# Reading a Nanobody Interface on Bacterial Protein bS6

The target is small ribosomal subunit protein bS6 from a Latescibacteria bacterium.

Target sequence: MQRIYEMVVVLDPQLEDEGREAAIGRIKDLLSARGGEVLSVEHWGVRRLAYEIRKRRQGYYILFFFRADGSTIPEFERNLNMDDAVLRHLIIVSEENPTAQEAA

Starting nanobody, numbered sequentially along the chain: QVQLQESGGGLVQAGGSLRLSCAASGSISDFLRVGWYRQAPGKQRELVAHSYGGGRTNYADSVKGRFTISRDNAKNTVYLQMNSLKPEDTAVYYCNARPFENLNPDDAYWGQGTQVTVSS

Structure prediction before any mutation:
Amino acid sequence: MQRIYEMVVVLDPQLEDEGREAAIGRIKDLLSARGGEVLSVEHWGVRRLAYEIRKRRQGYYILFFFRADGSTIPEFERNLNMDDAVLRHLIIVSEENPTAQEAA
Amino acid sequence: QVQLQESGGGLVQAGGSLRLSCAASGSISDFLRVGWYRQAPGKQRELVAHSYGGGRTNYADSVKGRFTISRDNAKNTVYLQMNSLKPEDTAVYYCNARPFENLNPDDAYWGQGTQVTVSS
Repeated sequence: MQRIYEMVVVLDPQLEDEGREAAIGRIKDLLSARGGEVLSVEHWGVRRLAYEIRKRRQGYYILFFFRADGSTIPEFERNLNMDDAVLRHLIIVSEENPTAQEAA
Repeated sequence: QVQLQESGGGLVQAGGSLRLSCAASGSISDFLRVGWYRQAPGKQRELVAHSYGGGRTNYADSVKGRFTISRDNAKNTVYLQMNSLKPEDTAVYYCNARPFENLNPDDAYWGQGTQVTVSS
């Protein structure tokens, strides 16, 4: 059964635009290969980390909304943990229906 | 170890306005998501609004166009401006926040709630 998820991904802040787009592409490919779909991608930009990760004190934050079968999440997370571009991630079940982005 | 304290609730006539405040003991810029939920007597708690760290906001359909969530990082406070209030908006309103630092799907902070009563 598919559900909508929210995911924050923290990328290496030293990546250039092409490297960030490549990482996003890999995420989309991982999800689509198992019947999932990225619904939206929102770049939050560079922010300070609460603590150092891999000698970085900053990270590039991206908010994803995606649809996936819950059974596929553990392997998806394992792949994110192995991706050198990804410093951290958090996935939660979404309480929203992301049909459009609303600006603050 | 973040504490949230709501204020600004009260009794208001239909068509009126209220602004709810949620003061945080920590920096609200450290939260992935902050938001407001409400619970009317005999009903389940429901989402009212979310504000994400990157600027995205989201609203329940029943409040779109009438309610606005906002942040004041300098005061560590989240606001809910409620306009054109209706009796069906009567509920206890709760502030909710999810921090970046622990990235645990089960971790969120909740306030104690503030009562909003809208008379017809």

The structures and outcomes below are all computed, not measured: plausible predictions from a structural model that no experiment has checked.

## 1. G53Y + G54N

Both replacements fall in the binder's CDR2. G53 makes a backbone hydrogen bond to target R47, while G54 only grazes target W44.

This candidate's predicted affinity is about level with that of the starting design, which remains the running best. Y53 packs against W44 and still hydrogen-bonds R47; N54 also meets W44 and hydrogen-bonds target E42. Meanwhile, binder H50 and Y52 lose their hydrogen bonds to target E96, which may cancel the gains.

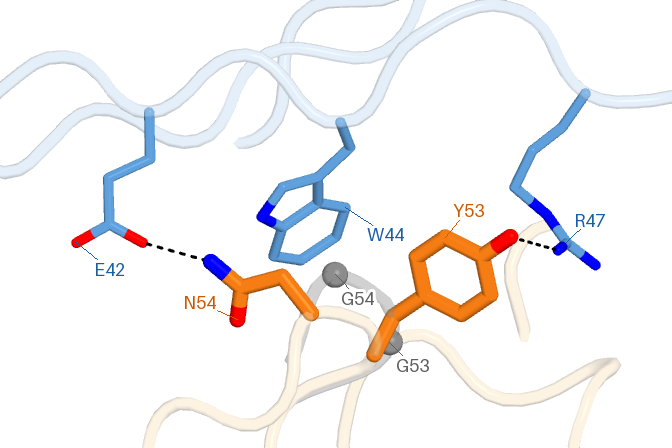
G53Y and G54N near target E42, W44 and R47, with old side chains in gray, new ones in orange and target residues in blue. Dashes in these pictures mark polar contacts in a single prediction; the text goes by what most predictions agree on, which may be fewer bonds.

## 2. R56K

In CDR2, binder R56 forms salt bridges with target E42 and E96 and lies against E42 and F65. The replacement keeps the positive charge but changes the group that carries it.

By the model, this candidate is less likely to bind, and the running best stands. No reliable placement on the target emerges, so there are no new contacts to read. Lysine's smaller charged group may serve two acidic partners less well than arginine's broad one.

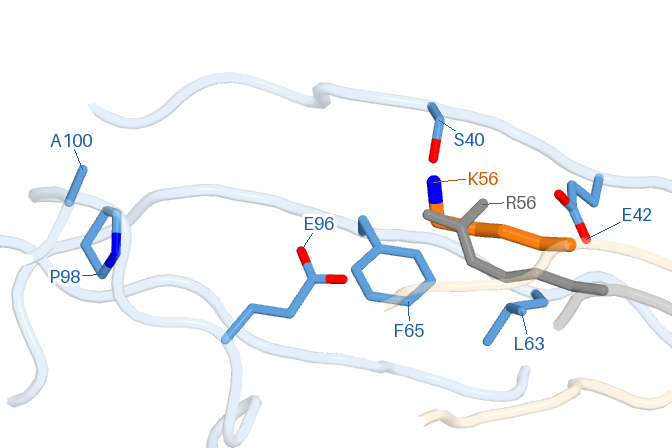
R56K with target E42, F65 and E96 among the residues drawn.

## 3. L32Y + Y52R + G54L + N102E

Binder L32 (CDR1) packs on target V8 and W44. Y52 (CDR2) hydrogen-bonds E6 and E96 and covers W44, L63 and F65. G54 (CDR2) and N102 (CDR3) make only slight contact, with W44 and R88 respectively.

The candidate underperforms the running best in silico and is dropped. Its binding arrangement is uncertain. One possible cause is the loss of Y52's aromatic ring beside nonpolar L63 and F65, but four replacements arrive together and none can be singled out.

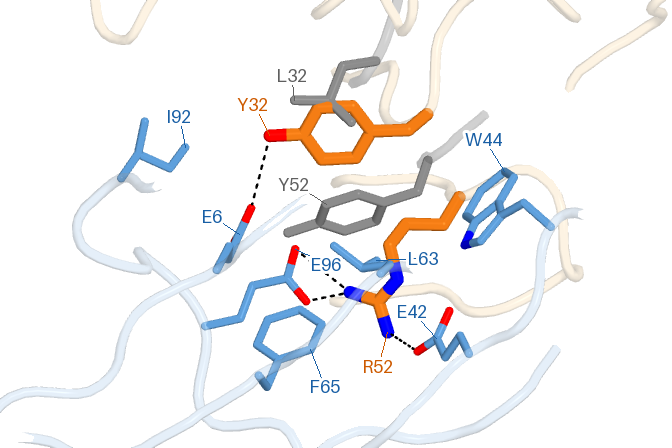
Y52R and L32Y, with target E6, W44, L63, F65 and E96 among the residues drawn.

## 4. F31I + G54S + R98L + E101A

Binder F31 (CDR1) has no lasting target contact, and G54 (CDR2) only skims W44. In CDR3, R98 packs on target I92 and E101 on target A50.

Together these replacements are predicted to diminish binding, so the running best is unchanged. The model gives no dependable pose. The original contacts are modest, and they do not explain which replacement does the harm.

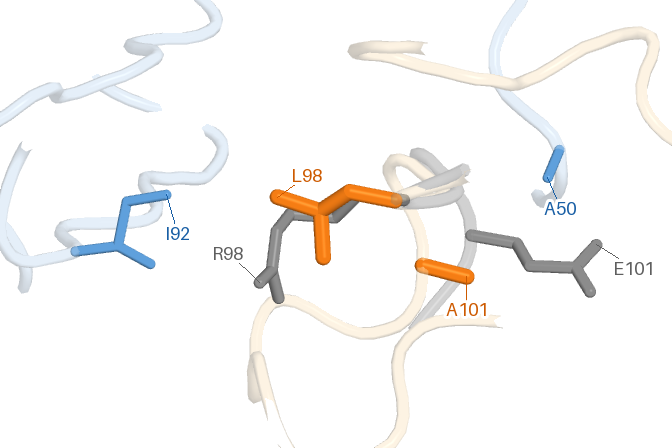
E101A and R98L near target A50 and I92, with the variant laid onto the earlier design's pose.

## 5. Y52I + Y59W + L103P + P105I

Binder Y52 is the CDR2 residue that hydrogen-bonds target E6 and E96 and packs on W44, L63 and F65. Y59, also in CDR2, lightly meets E102. In CDR3, L103 packs on R88 and L90, and P105 brushes L90 and I92.

Predicted affinity is lower, and the starting design stays in front. Again the pose is unreliable. Isoleucine has neither a ring nor a hydroxyl, so it cannot replace Y52's hydrogen bonds to the two acids; the other three replacements may contribute too.

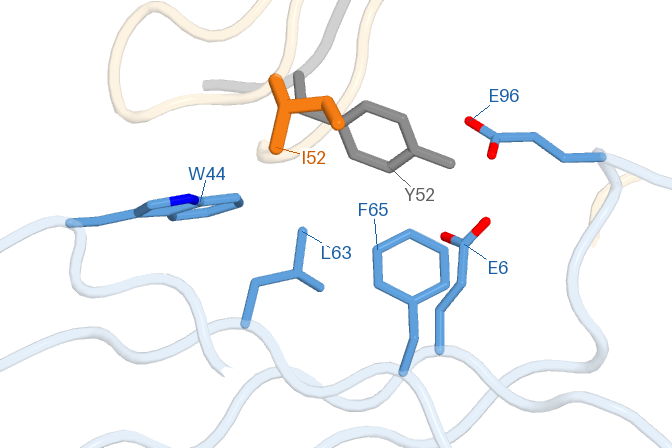
Y52I with target E6, W44, L63, F65 and E96.

## 6. G54S + R98L

This pair also appears in Candidate 4, here without F31I and E101A. Binder G54 sits lightly by target W44, and R98 packs on target I92.

The running best outperforms this candidate in silico and is kept. The model cannot place the binder with confidence, and the contacts offer no clear reason. The result does show that F31I and E101A are not needed for a predicted loss.

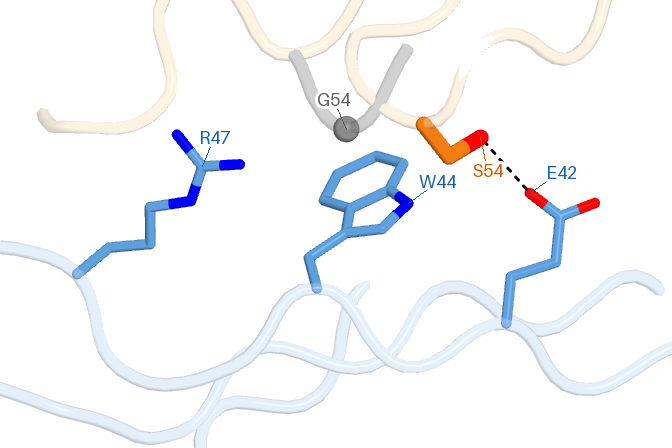
G54S near target E42, W44 and R47.

## 7. R56K + R98L

Here R56K returns alongside R98L. Binder R56 bridges target E42 and E96, and R98 rests on I92.

Binding is less likely than for the running best, by the model, and neither replacement is carried forward. The pose is once more unsettled. R56K alone already lowers the prediction, so this pair cannot show whether R98L adds any harm.

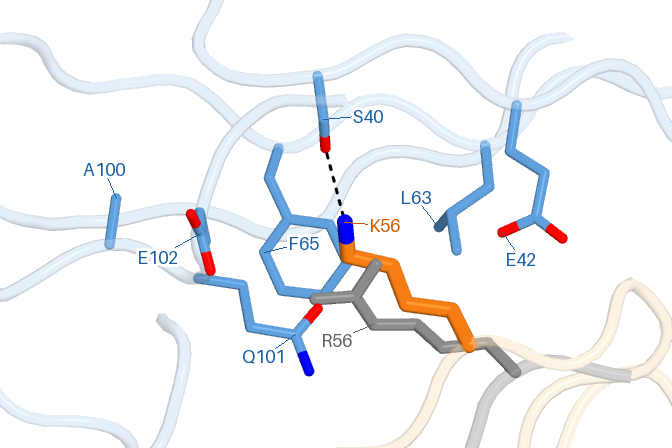
R56K with target E42, L63, F65 and E102 among the residues drawn.

## 8. L32I + R33Y + R98Q + F100S

In CDR1, binder L32 packs on target V8 and W44, and R33 forms a salt bridge with E6. In CDR3, R98 packs on I92, and F100 lies against W44 and Y61.

The set is predicted to weaken binding, leaving the running best in place. No trustworthy pose is found. Serine is too small and polar to stand in for F100's ring between two aromatic residues, a likely contributor, though not an isolated one.

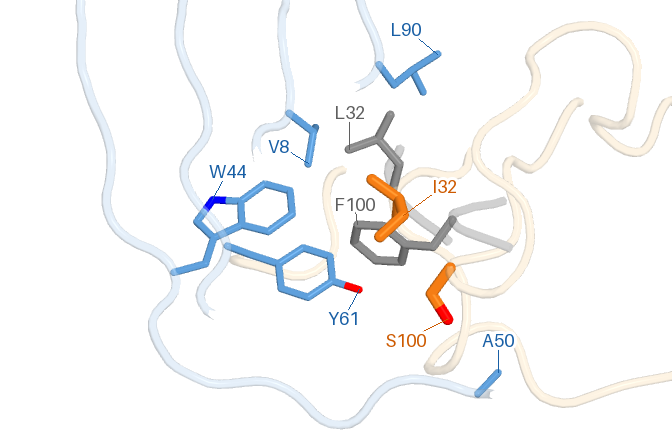
L32I and F100S with target V8, W44 and Y61 among the residues drawn.

## 9. R56I + T57V

Binder R56 again holds target E42 and E96 by salt bridges. Its CDR2 neighbor T57 barely reaches target E102 and A104.

This candidate underperforms in silico, and the starting design remains the running best. Its pose is not dependable. Isoleucine carries no charge, so it cannot form either salt bridge, which probably matters more than the slight contacts at 57.

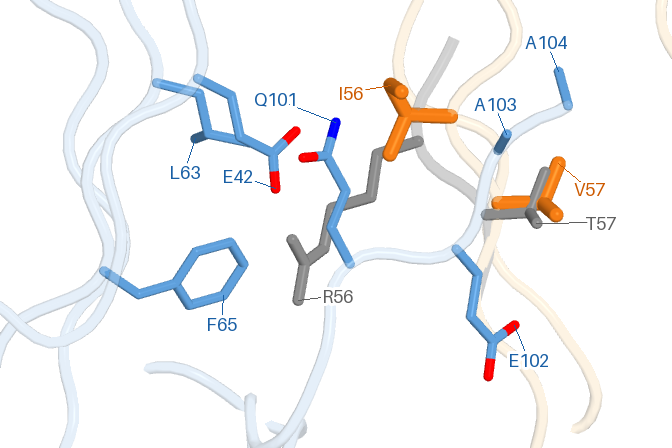
R56I and T57V with target E42, F65, E102 and A104 among the residues drawn, the variant laid onto the earlier design's pose.

## 10. G53A + E101A

Binder G53 (CDR2) makes its backbone hydrogen bond to target R47, and E101 (CDR3) packs on A50.

Predicted affinity is higher, so both replacements are carried forward in a new running best. A53 now packs on W44, and binder P105 gains contact with L90. The R47 hydrogen bond and the one from H50 to E96 are lost, and A101 only grazes A50. A small nonpolar side chain may suit the space beside W44, but the effects of the two replacements are not separated.

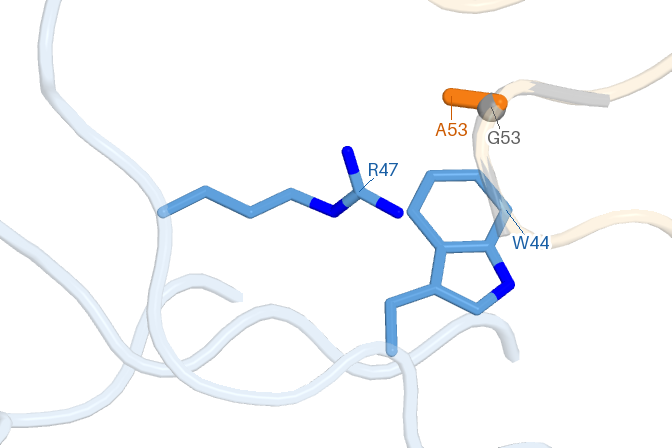
G53A near target W44 and R47.

## 11. F31I + N58Y + R98L + N102G

Binder F31 (CDR1) lacks a steady target contact. N58 (CDR2) packs on target E96. In CDR3, R98 packs on I92 and N102 barely meets R88.

The candidate is predicted to boost binding, and all four replacements join the running best. Y58 packs on E96, N97 and A100, and its side chain hydrogen-bonds the backbone of N97. Binder H50 regains its hydrogen bond to E96. Tyrosine's larger ring and hydroxyl plausibly help, but the credit belongs to the group. L98 touches I92 only lightly.

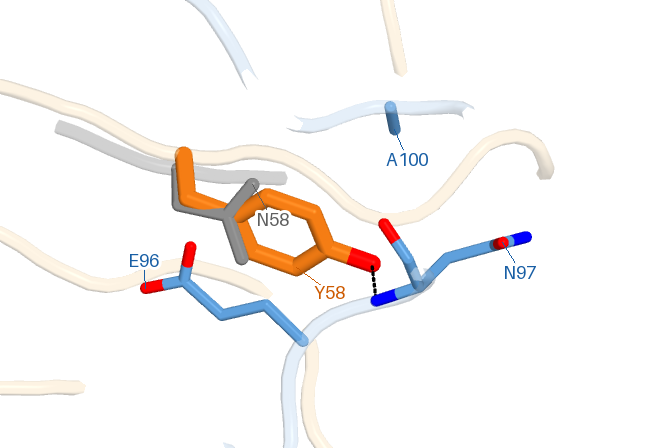
N58Y near target E96, N97 and A100.

## 12. S29E + Y58R

Binder S29 (CDR1) lightly touches target R47. Y58 (CDR2) has the contacts with E96, N97 and A100 just described.

By the model, this candidate is far less likely to bind, and the running best keeps Y58. No secure pose remains. Arginine could in principle pair with E96, so charge does not explain the drop; losing the aromatic ring might, but S29E changes at the same time.

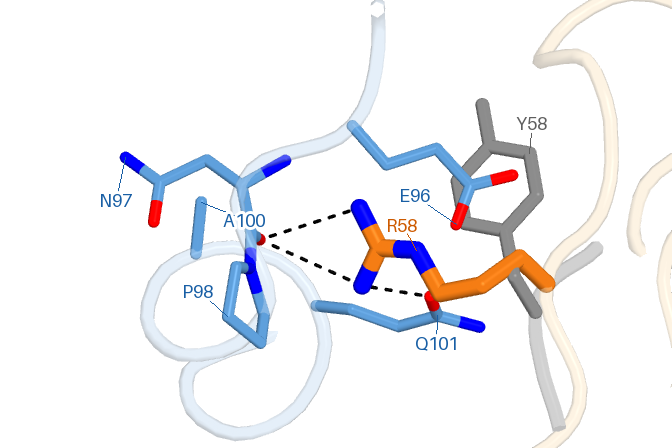
Y58R with target E96, N97 and A100 among the residues drawn.

## 13. T57I

Binder T57 is in CDR2, between R56 and Y58. In the running best it has no steady target contact.

This single replacement outperforms in silico and is carried forward. I57 has no steady target contact either, and no other contact changes. The interface therefore does not explain the gain, though it can be assigned to this position.

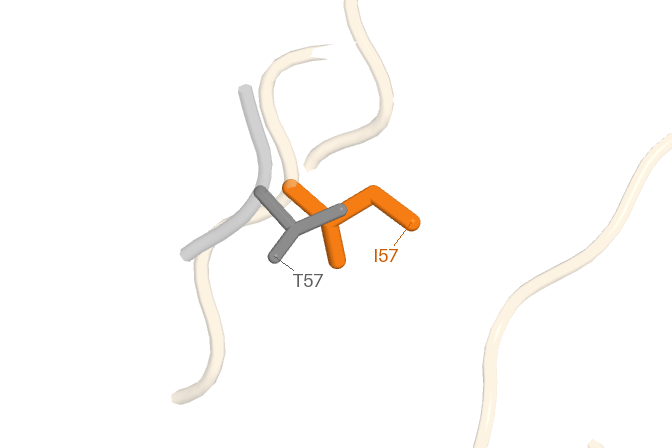
T57I, with no target residue close enough to be drawn.

## 14. G54M

Binder G54, in CDR2, barely meets target W44. Methionine is much larger and nonpolar.

The replacement is predicted to diminish binding greatly, and G54 stays. M54 does pack on W44, and binder L32, F100 and L103 pick up contacts with W44, Y61 and R88. However, D30 leaves A50, L32 leaves Y61, and F100 loses its backbone hydrogen bond to R88. The added bulk may disturb the neighboring loops, but the contact changes alone do not account for so large a drop.

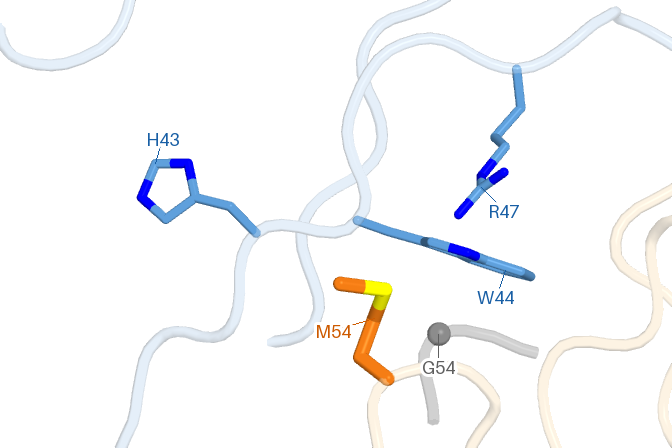
G54M near target H43, W44 and R47.

## 15. Y52R + F100R

In the running best, binder Y52 (CDR2) hydrogen-bonds target E6 and E96 and packs on W44 and L63. F100 (CDR3) now packs on V8, V10, R88, H89 and L90, with a backbone hydrogen bond to R88.

Predicted affinity falls sharply, and neither arginine is kept. R52 forms salt bridges with E6 and E96, yet R100 retains none of F100's packing, meeting Y61 and the backbone of R48 instead. A charged side chain is probably a poor substitute for a ring beside V8, V10 and L90, though the two effects are not isolated.

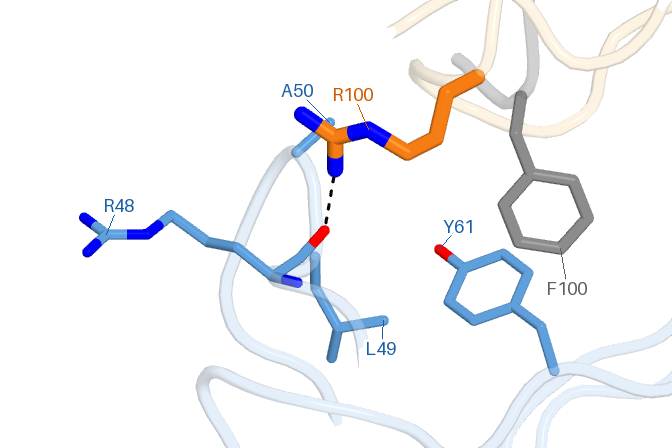
F100R near target R48, L49, A50 and Y61, with the old binder laid onto the new pose.

## 16. I57T + Y58N

These replacements restore the starting residues at two CDR2 positions. Binder I57 has no steady target contact; Y58 packs on E96 and A100 and hydrogen-bonds the backbone of N97.

The candidate is far less likely to bind, by the model, so I57 and Y58 both stay. N58 keeps only the packing on E96. Asparagine's smaller, ringless side chain plausibly gives up too much here, while the reversal at 57 may add to the loss.

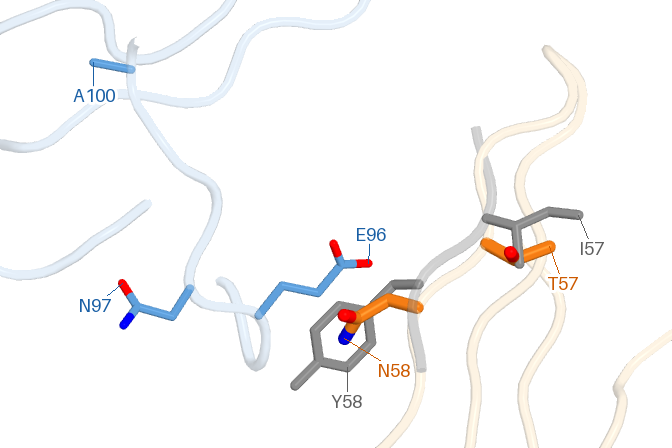
Y58N and I57T near target E96, N97 and A100.

## 17. Y52W + P99L

Binder Y52 (CDR2) holds target E6 and E96 by hydrogen bonds and packs on W44 and L63. P99 (CDR3) barely touches L90.

Both replacements enter the running best, since the pair is predicted to boost binding. W52 packs on E6, W44, L63 and F65 and keeps a hydrogen bond to E96, though the one to E6 is gone. Its larger aromatic surface may suit this nonpolar patch. L99 still only brushes L90, and P99L's share is unknown.

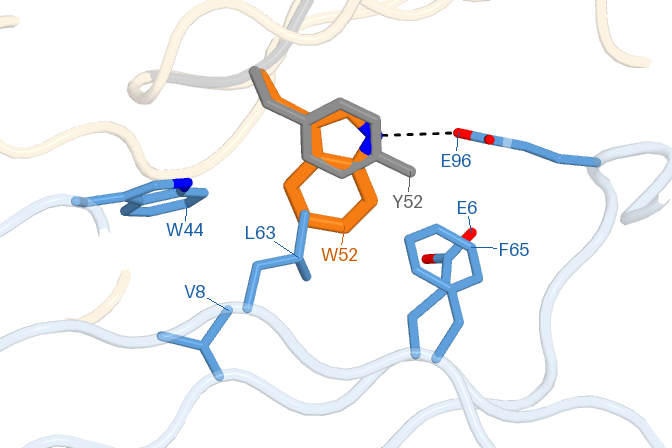
Y52W with target E6, W44, L63, F65 and E96 among the residues drawn.

## 18. R56F

Binder R56 still forms salt bridges with target E42 and E96 in the running best, and it packs on F65.

Phenylalanine here underperforms in silico by a wide margin, and R56 is retained. The model finds no firm pose. An aromatic ring might suit F65, but it has no charge to offer the two acids.

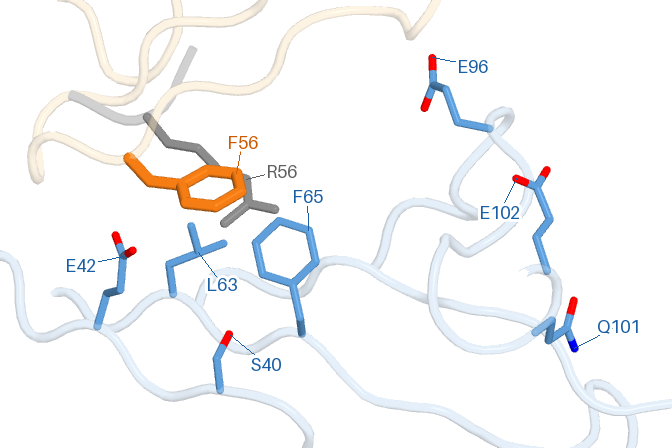
R56F with target E42, F65 and E96 among the residues drawn.

## 19. R33L

Binder R33, in CDR1, forms a salt bridge with target E6.

Predicted affinity is much lower, and R33 stays. L33 barely reaches I92, and the whole binder shifts. W52 gains a hydrogen bond to E6 and packing on V8 and I92, but binder Y37 and L47 lose their contacts with E95. Leucine cannot pair with E6's charge, which is the likeliest root of the change.

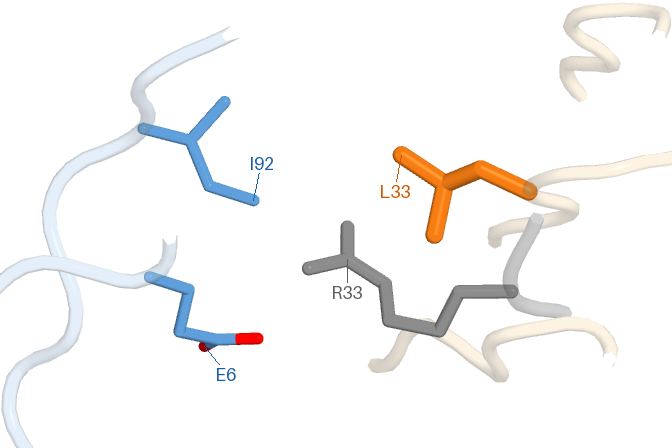
R33L near target E6 and I92.

## The best design and its lessons

The overall best is Candidate 17, predicted to bind far better than the starting design.

Final sequence: QVQLQESGGGLVQAGGSLRLSCAASGSISDILRVGWYRQAPGKQRELVAHSWAGGRIYYADSVKGRFTISRDNAKNTVYLQMNSLKPEDTAVYYCNALLFAGLNPDDAYWGQGTQVTVSS

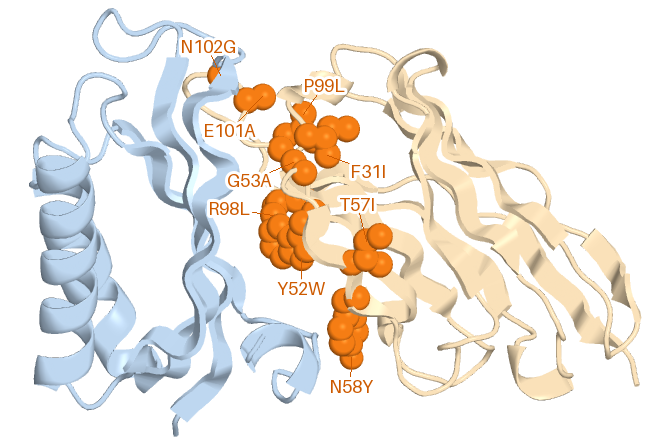
The whole final complex, with the target in pale blue, the binder in pale orange and the side chains that differ from the start as orange spheres.

The predictions favor a binder that answers this target's acidic residues with well-placed partners and covers its nonpolar strands with rings.

Arginine is favored at binder positions 33 and 56, facing E6 and the E42/E96 pair. At 56, lysine, isoleucine and phenylalanine all lower the prediction, so positive charge alone does not suffice.

A large aromatic residue that can also hydrogen-bond suits position 52, near W44, L63, F65 and E96. Tryptophan is in the best design, although it arrives with P99L. Phenylalanine is favored at 100, against V8, V10, Y61 and L90; serine and arginine there appear only in losing groups. Tyrosine at 58 reaches E96 and N97, and both groups that remove it fall far behind.

Small residues look safest at 53 and 54. Alanine at 53 belongs to a winning pair, while methionine at 54 is strongly disfavored on its own. Asparagine at 54 is tolerated in one pair, so size is not the whole story.

Some lessons depend on context. R98L and E101A each appear in both losing and winning groups, so neither is good or bad in itself. Isoleucine at 57 helps by prediction without touching the target, a reminder that contacts do not explain everything.

What to avoid, then, is uncharged side chains at 33 and 56, loss of the rings at 52, 58 and 100, and bulky nonpolar side chains at 54.